Tuning a minibinder against single-stranded DNA-binding protein

The target is single-stranded DNA-binding protein: MNKIILAGRLVKEPELKFLDGSGKAVARFTVAVNRKTKGKDGKRETDFFNCVIFGKLAEGITKYANKGQEIVLTGEVRNRSYEDNDNIKRYITEVYVSEFDLFGNYKKEENNNIDYPEELDGDPLF

The starting binder is: SRARIAREAKRAMLELARRLPPPASVSFEAASLILEFEPEFARRIVDHAARRHLRRERDPEIRRLRREARRLVREYVAQ

Co-folded model of the target and the binder:
Amino acid sequence: MNKIILAGRLVKEPELKFLDGSGKAVARFTVAVNRKTKGKDGKRETDFFNCVIFGKLAEGITKYANKGQEIVLTGEVRNRSYEDNDNIKRYITEVYVSEFDLFGNYKKEENNNIDYPEELDGDPLF
Amino acid sequence: SRARIAREAKRAMLELARRLPPPASVSFEAASLILEFEPEFARRIVDHAARRHLRRERDPEIRRLRREARRLVREYVAQ
């Protein structure tokens, strides 16, 4: 079994690309996650996770997510390696995201149906 | 006590996670895990997920759990 859940913040806006053959959307982004414990300087340490997401979810996260966007996501961790031009083996660890949820301030775009602004105490209207 | 409030809040959030499809289930599970060390983030997750995913929810048990989770998390943060 290979499962990860991250709760953190985007370091910067996602980078959207489209695969040449299929035209499938791919978004890459980094999530900053605070550690529970503090480091030697009394500040919380932060881990950075490289994430990749495909298809409609890639388009969706790119459309709505800003730098600093709060996110919860789930996916699986994948490792891959390659040799660089100097024949040095390099290792890349990525989170392949299957689902996500965004919190706080979205991009201010038209037809933002994902987040209703709750100007009062944030209680649901139900 | 604050420890009892946290335990009860986590229970309510995990019960929501068990009853709901992703992404809501993932959000409530995540909030339960970070409540005690990132309480304001946990509160924002619960409030936003409840509004975004449960706004039109009609199941009485899910509606009860939503109210309970929001109340307990807010109470935990306030202490």
């Amino acid at each position: 079994m290979n499962k990860i859940i991250l709760a953190g913040r985007l370091v910067k806006e996602p980078e959207l690309k489209f695969l040449d053959g299929s035209g499938k959307a791919v978004a890459r982004f980094t999530v900053a996650v605070n550690r529970k414990t503090k480091g030697k300087d009394g500040k919380r340490e932060t881990d950075f996770f490289n994430c990749v997401i495909f298809g409609k979810l890639a388009e969706g996260i790119t459309k709505y997510a800003n730098k600093g966007q709060e996110i919860v996501l789930t996916g699986e961790v994948r490792n891959r390696s390659y040799e660089d031009n100097d024949n040095i083996k390099r290792y890349i660890t990525e989170v392949y995201v299957s689902e996500f949820d965004l919190f706080g301030n979205y991009k201010k775009e038209e037809n933002n149906n994902i987040d209703y602004p709750e100007e009062l105490d944030g209680d649901p209207l139900f | 006590s604050r420890a009892r409030i946290a335990r009860e809040a986590k229970r309510a959030m995990l019960e929501l996670a068990r009853r709901l499809p992703p992404p809501a289930s993932v959000s409530f599970e995540a909030a339960s895990l970070i409540l005690e060390f990132e309480p304001e983030f946990a509160r924002r997750i619960v409030d936003h997920a409840a509004r975004r995913h449960l706004r039109r929810e009609r199941d009485p048990e899910i509606r009860r759990l939503r109210r309970e989770a929001r109340r307990l998390v807010r109470e935990y943060v306030a202490q």

All structures and binding effects here are computed predictions, which only experiments could confirm.

The first mutant, p.Arg74Trp, strengthens the modelled interaction and becomes the incumbent, the design that subsequent mutants build on and are compared with. In binder helix 4, Arg74 has no lasting partner, whereas the broad tryptophan ring lies against target Asp115, Tyr116, Pro117 and Phe126. The binder also repositions, and its Arg43 forms a salt bridge with target Asp115.

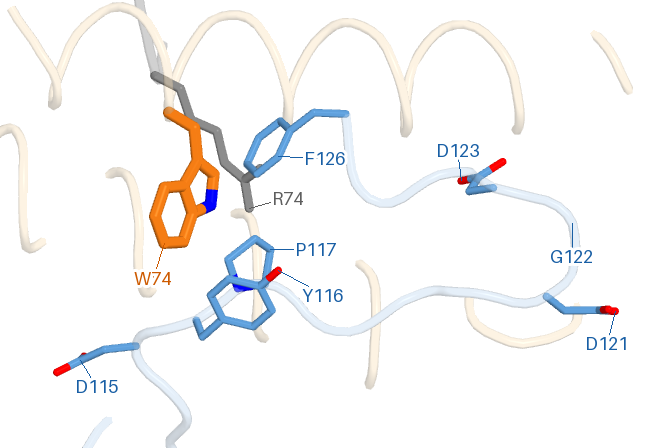
The p.Arg74Trp site, with the old side chain gray, the new one orange, and target residues including Tyr116, Pro117 and Phe126 blue. Dashes in these pictures mark polar contacts in a single prediction; the text follows the consensus of the predictions, so the two can differ.

With p.Pro22Arg + p.Arg70Met, the modelled interaction gets weaker. The binder's new loop arginine pairs with target Glu99 but sits near the like charge of target Lys3. In helix 4, methionine gives up Arg70's contact with target Leu120 and its hydrogen bond to the Glu118 backbone. Either mutation could be responsible.

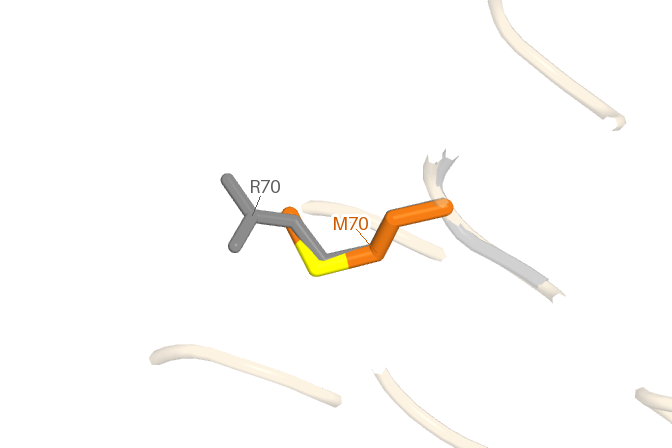
The p.Arg70Met site, with the old binder overlaid on the new pose and no target residue near enough to draw.

Combining p.Val26Leu + p.Trp74Arg gives a stronger modelled interaction and a new incumbent. In helix 2, leucine keeps valine's contacts with target Val72 and Thr74 and adds Ile5, Leu73 and Glu99. Position 74 reverts, surrendering the tryptophan's contacts. Leu26 is now the only difference from the start, suggesting that its extra reach fills this largely nonpolar strand surface better.

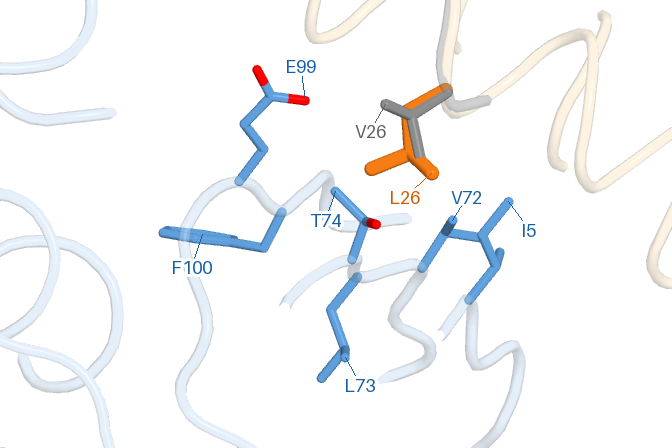
Overlay of p.Val26Leu beside target Ile5, Val72, Leu73 and Thr74.

The modelled interaction weakens with p.Ile45Met + p.His53Ile, both in helix 3. Met45 retains target Phe103 but loses Val72, and Ile53 cannot reproduce histidine's hydrogen bond to target Asp101. Binder His48 and Arg52 engage that aspartate instead, apparently without making up the loss.

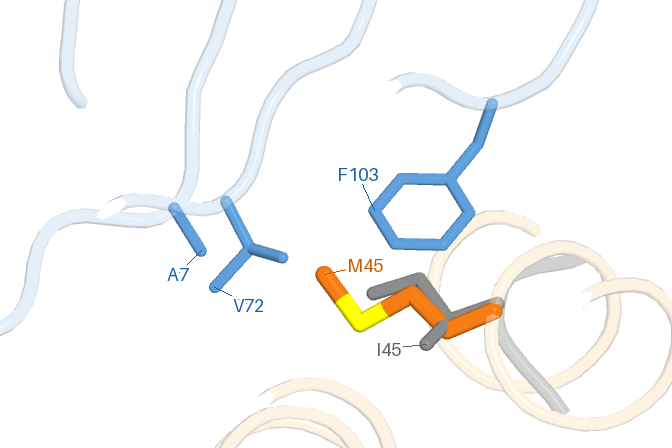
The p.Ile45Met site with target Ala7, Val72 and Phe103.

Mutant p.Leu26Met + p.His53Val also weakens the modelled interaction. Met26 trades target Ile5 for Phe100, while Val53 lets go of target Asp101. Loss of the histidine is a plausible cause shared with the previous mutant, though neither isolates it.

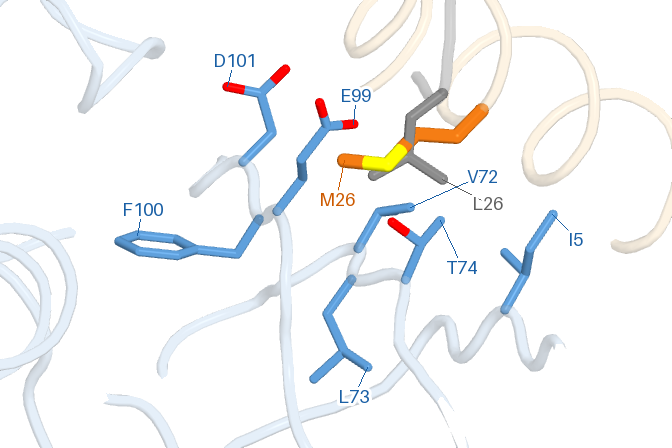
The p.Leu26Met site with target Ile5, Val72 and Phe100.

After p.Arg51Phe, the modelled interaction is about as strong as before, and the incumbent stays. This helix 3 arginine has no persistent contact, while phenylalanine meets target Tyr116 and Pro117. An added contact does not necessarily bring a predicted gain.

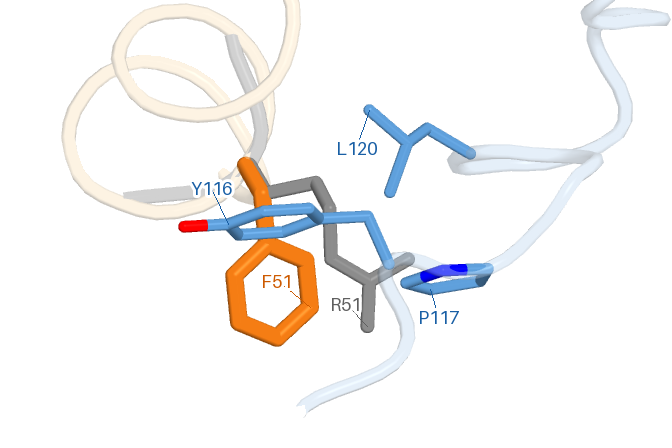
Overlay of p.Arg51Phe near target Tyr116, Pro117 and Leu120.

The loop mutation p.Phe37His leaves the modelled interaction essentially unchanged and is not kept. Phenylalanine rests against target Asn34, Arg35, Lys36 and Arg44. Histidine keeps Lys36 and uses its backbone to hydrogen-bond with target Arg44, so this polar neighbourhood seems to accept either ring.

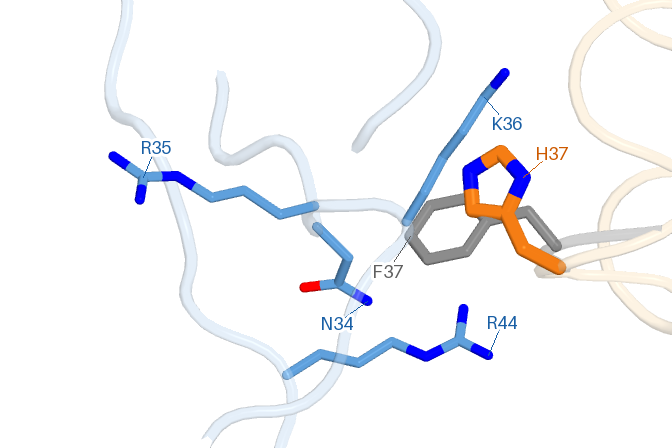
Overlay of p.Phe37His among target Asn34, Arg35, Lys36 and Arg44.

With p.Ser27Ala + p.Phe41Tyr, the modelled interaction gets far weaker. Alanine in helix 2 lacks the hydroxyl that bonds Ser27 to target Asp101. In helix 3, Tyr41 keeps target Ala7, Gly8 and Glu70, adding Phe103 and a hydrogen bond to the Gly8 backbone. The lost serine bond may outweigh these additions, or the tyrosine may itself fit poorly.

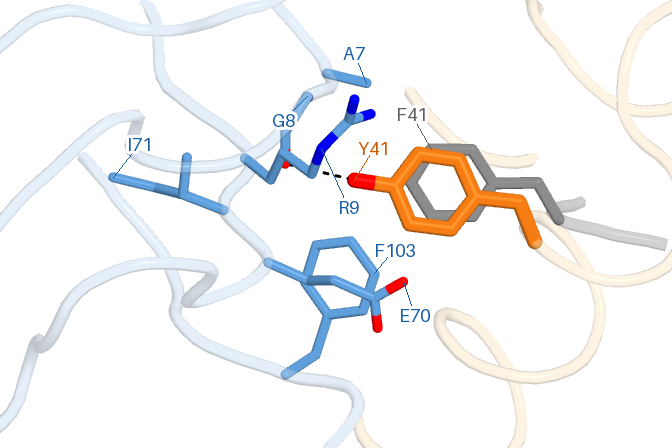
The p.Phe41Tyr site with target Ala7, Gly8, Glu70 and Phe103.

On its own, p.Leu26Phe makes the modelled interaction much weaker. The ring still meets target Val72, Thr74 and Glu99, but exchanges Ile5 and Leu73 for Phe100. Growth from valine to leucine seems to suit this site, whereas a rigid aromatic is probably too bulky or poorly shaped.

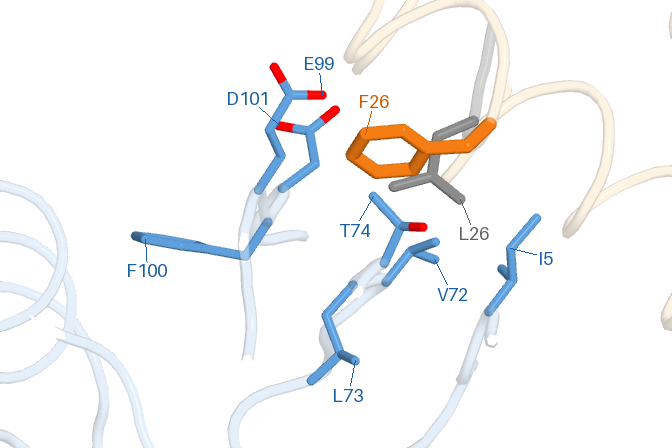
Overlay of p.Leu26Phe against target Ile5, Val72, Thr74 and Phe100.

The helix 3 pair p.Ile45Tyr + p.His48Trp sharply weakens the modelled interaction. Tyr45 keeps target Val72 and Phe103 and adds a hydrogen bond to Asp101. Trp48 spreads to target Asp101 and Tyr116 but forfeits histidine's bond to the Leu102 backbone. The binder moves and sheds contacts elsewhere, suggesting that the larger rings crowd the interface.

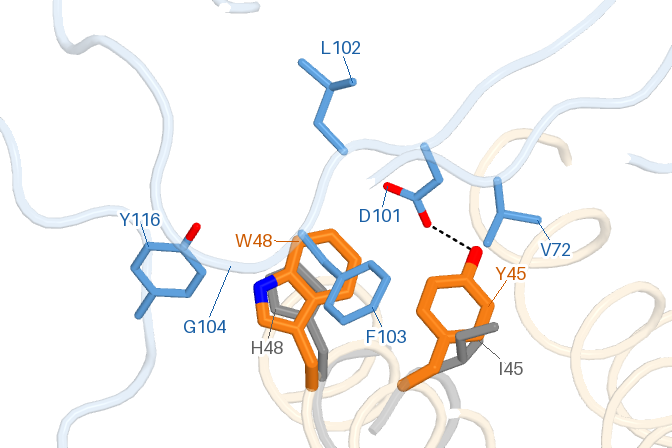
Overlay of p.Ile45Tyr + p.His48Trp around target Val72, Asp101, Leu102 and Phe103.

For p.Ser27Val + p.Arg52Leu, the modelled interaction is again far weaker. Val27 touches target Val72, Asp101 and Phe103 but cannot supply serine's hydrogen bond. In helix 3, Leu52 loses arginine's contacts with target Asp115 and Tyr116 and only grazes Asp101. Both mutations remove polar groups, and their effects cannot be separated.

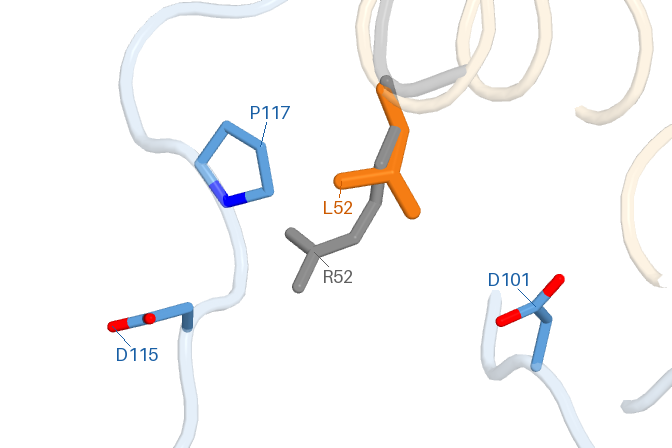
Overlay of p.Arg52Leu with target Asp101, Asp115 and Pro117.

The single mutation p.His53Phe greatly weakens the modelled interaction. Phenylalanine still lies against target Asp101, but has no ring nitrogen to hydrogen-bond with the carboxylate. With position 53 now isolated, the likely lesson is that this aspartate needs a polar partner there.

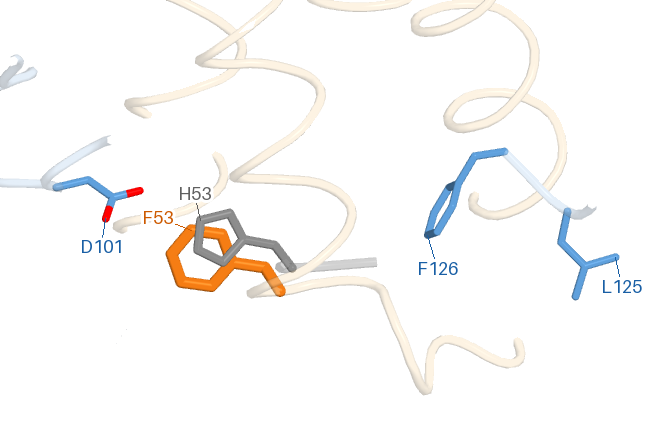
The p.His53Phe site with target Asp101, Leu125 and Phe126.

Introducing p.Pro22Asp makes little difference to the modelled interaction, so proline stays. Either loop residue contacts target Glu99, and the position appears to tolerate even an acid beside that glutamate.

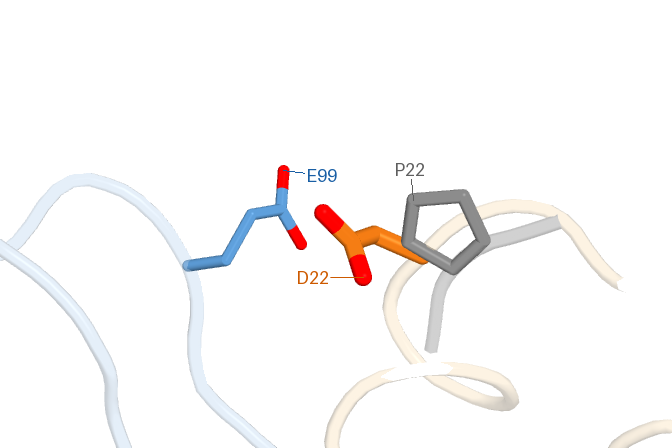
The p.Pro22Asp site beside target Glu99.

With p.Ala30Lys + p.Arg56Leu, the modelled interaction becomes far weaker. In the incumbent, Ala30 of helix 2 sits against target Val72, and loop residue Arg56 has no stable partner. The mutant cannot be placed reliably, so its contacts offer no explanation. One possibility is that a long, charged lysine does not fit where alanine did.

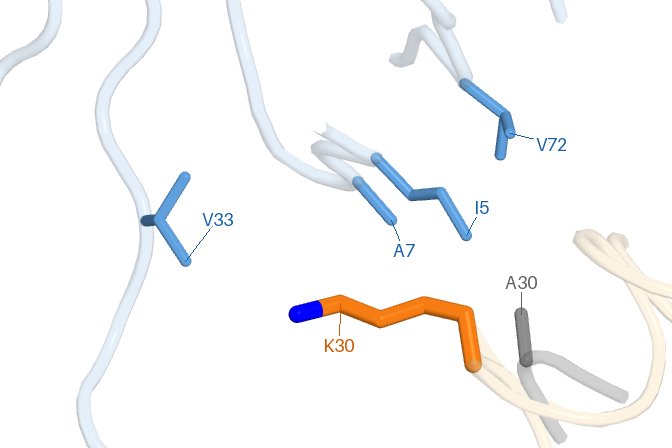
The p.Ala30Lys site with target Ile5, Ala7, Val33 and Val72.

Mutant p.Ile34Ala + p.His48Tyr shows a much weaker modelled interaction. Shortening Ile34 in helix 2 removes a glancing contact with target Ala7. Tyr48 preserves histidine's contacts with target Leu102 and Phe103, including the backbone hydrogen bond. The binder shifts, but these modest contact changes do not explain so large a drop.

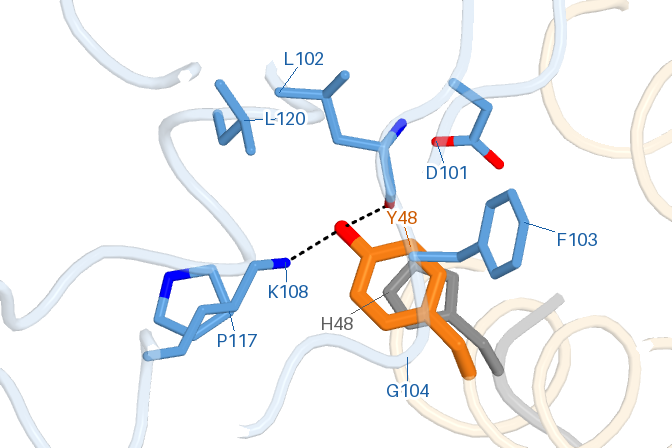
The p.His48Tyr site with target Asp101, Leu102 and Phe103.

The modelled interaction gets weaker with p.Pro23Tyr + p.Phe41Leu. In helix 2, Pro23 rests on target Asp101, which tyrosine only brushes. Leu41 leaves target Ala7, Gly8 and Glu70 for Phe103, and binder Ala30 loses target Val72. Both mutations may loosen the fit.

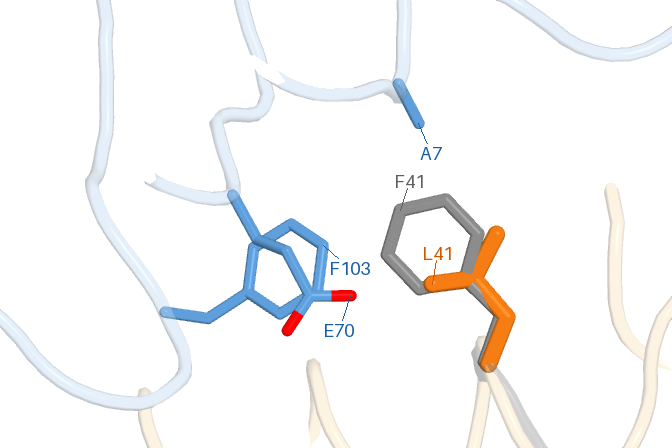
Overlay of p.Phe41Leu near target Ala7, Glu70 and Phe103.

Pairing p.Phe41Met + p.Arg43Gln strengthens the modelled interaction, and both are kept. Met41 gives up target Gly8 and Glu70 but, unlike leucine, holds Ala7 while reaching Phe103. Binder Arg44 also settles against that ring. Position 43 in helix 3 has no lasting contact before or after, so methionine's flexibility is a plausible explanation, although no mutant tests it alone.

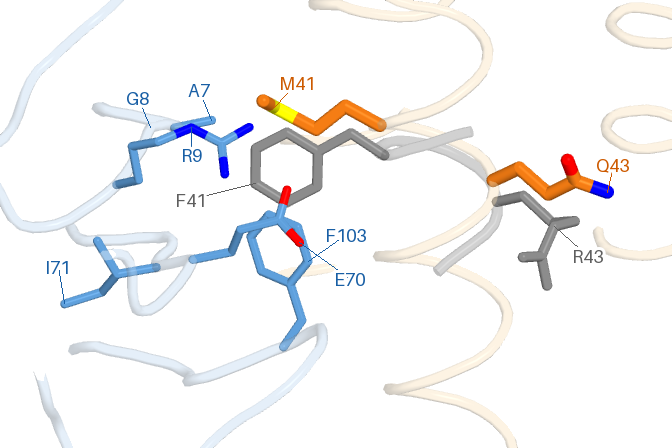
The p.Phe41Met + p.Arg43Gln sites with target Ala7, Gly8, Glu70 and Phe103.

The best design overall carries p.Val26Leu + p.Phe41Met + p.Arg43Gln, with a confidently predicted interface and a modelled interaction far stronger than at the start: SRARIAREAKRAMLELARRLPPPASLSFEAASLILEFEPEMAQRIVDHAARRHLRRERDPEIRRLRREARRLVREYVAQ

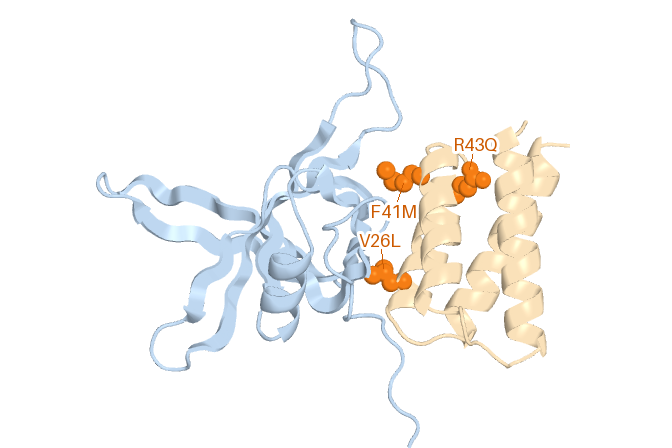
The whole final complex, with the target pale blue, the binder pale orange and side chains that differ from the start as orange spheres.

The predictions favor a binder that covers the target's strands with moderately sized nonpolar side chains. Leucine suits binder position 26, over target Val72, Leu73 and Thr74, with small Ala30 nearby. Binder Met41 and Ile45 connect target Ala7 and Val72, respectively, to Phe103.

Around that core, the predictions favor specific polar partners: binder Ser27 and His53 hydrogen-bonding to target Asp101, binder His48 to the target Leu102 backbone, and binder Arg44 pairing with target Glu70. Binder positions 22, 37 and 51 tolerate the single changes tried. The clearest thing to avoid is phenylalanine at 26 or 53. Paired mutations also caution, less directly, against removing the hydroxyl at 27, placing lysine at 30, or putting larger aromatics at 45 and 48.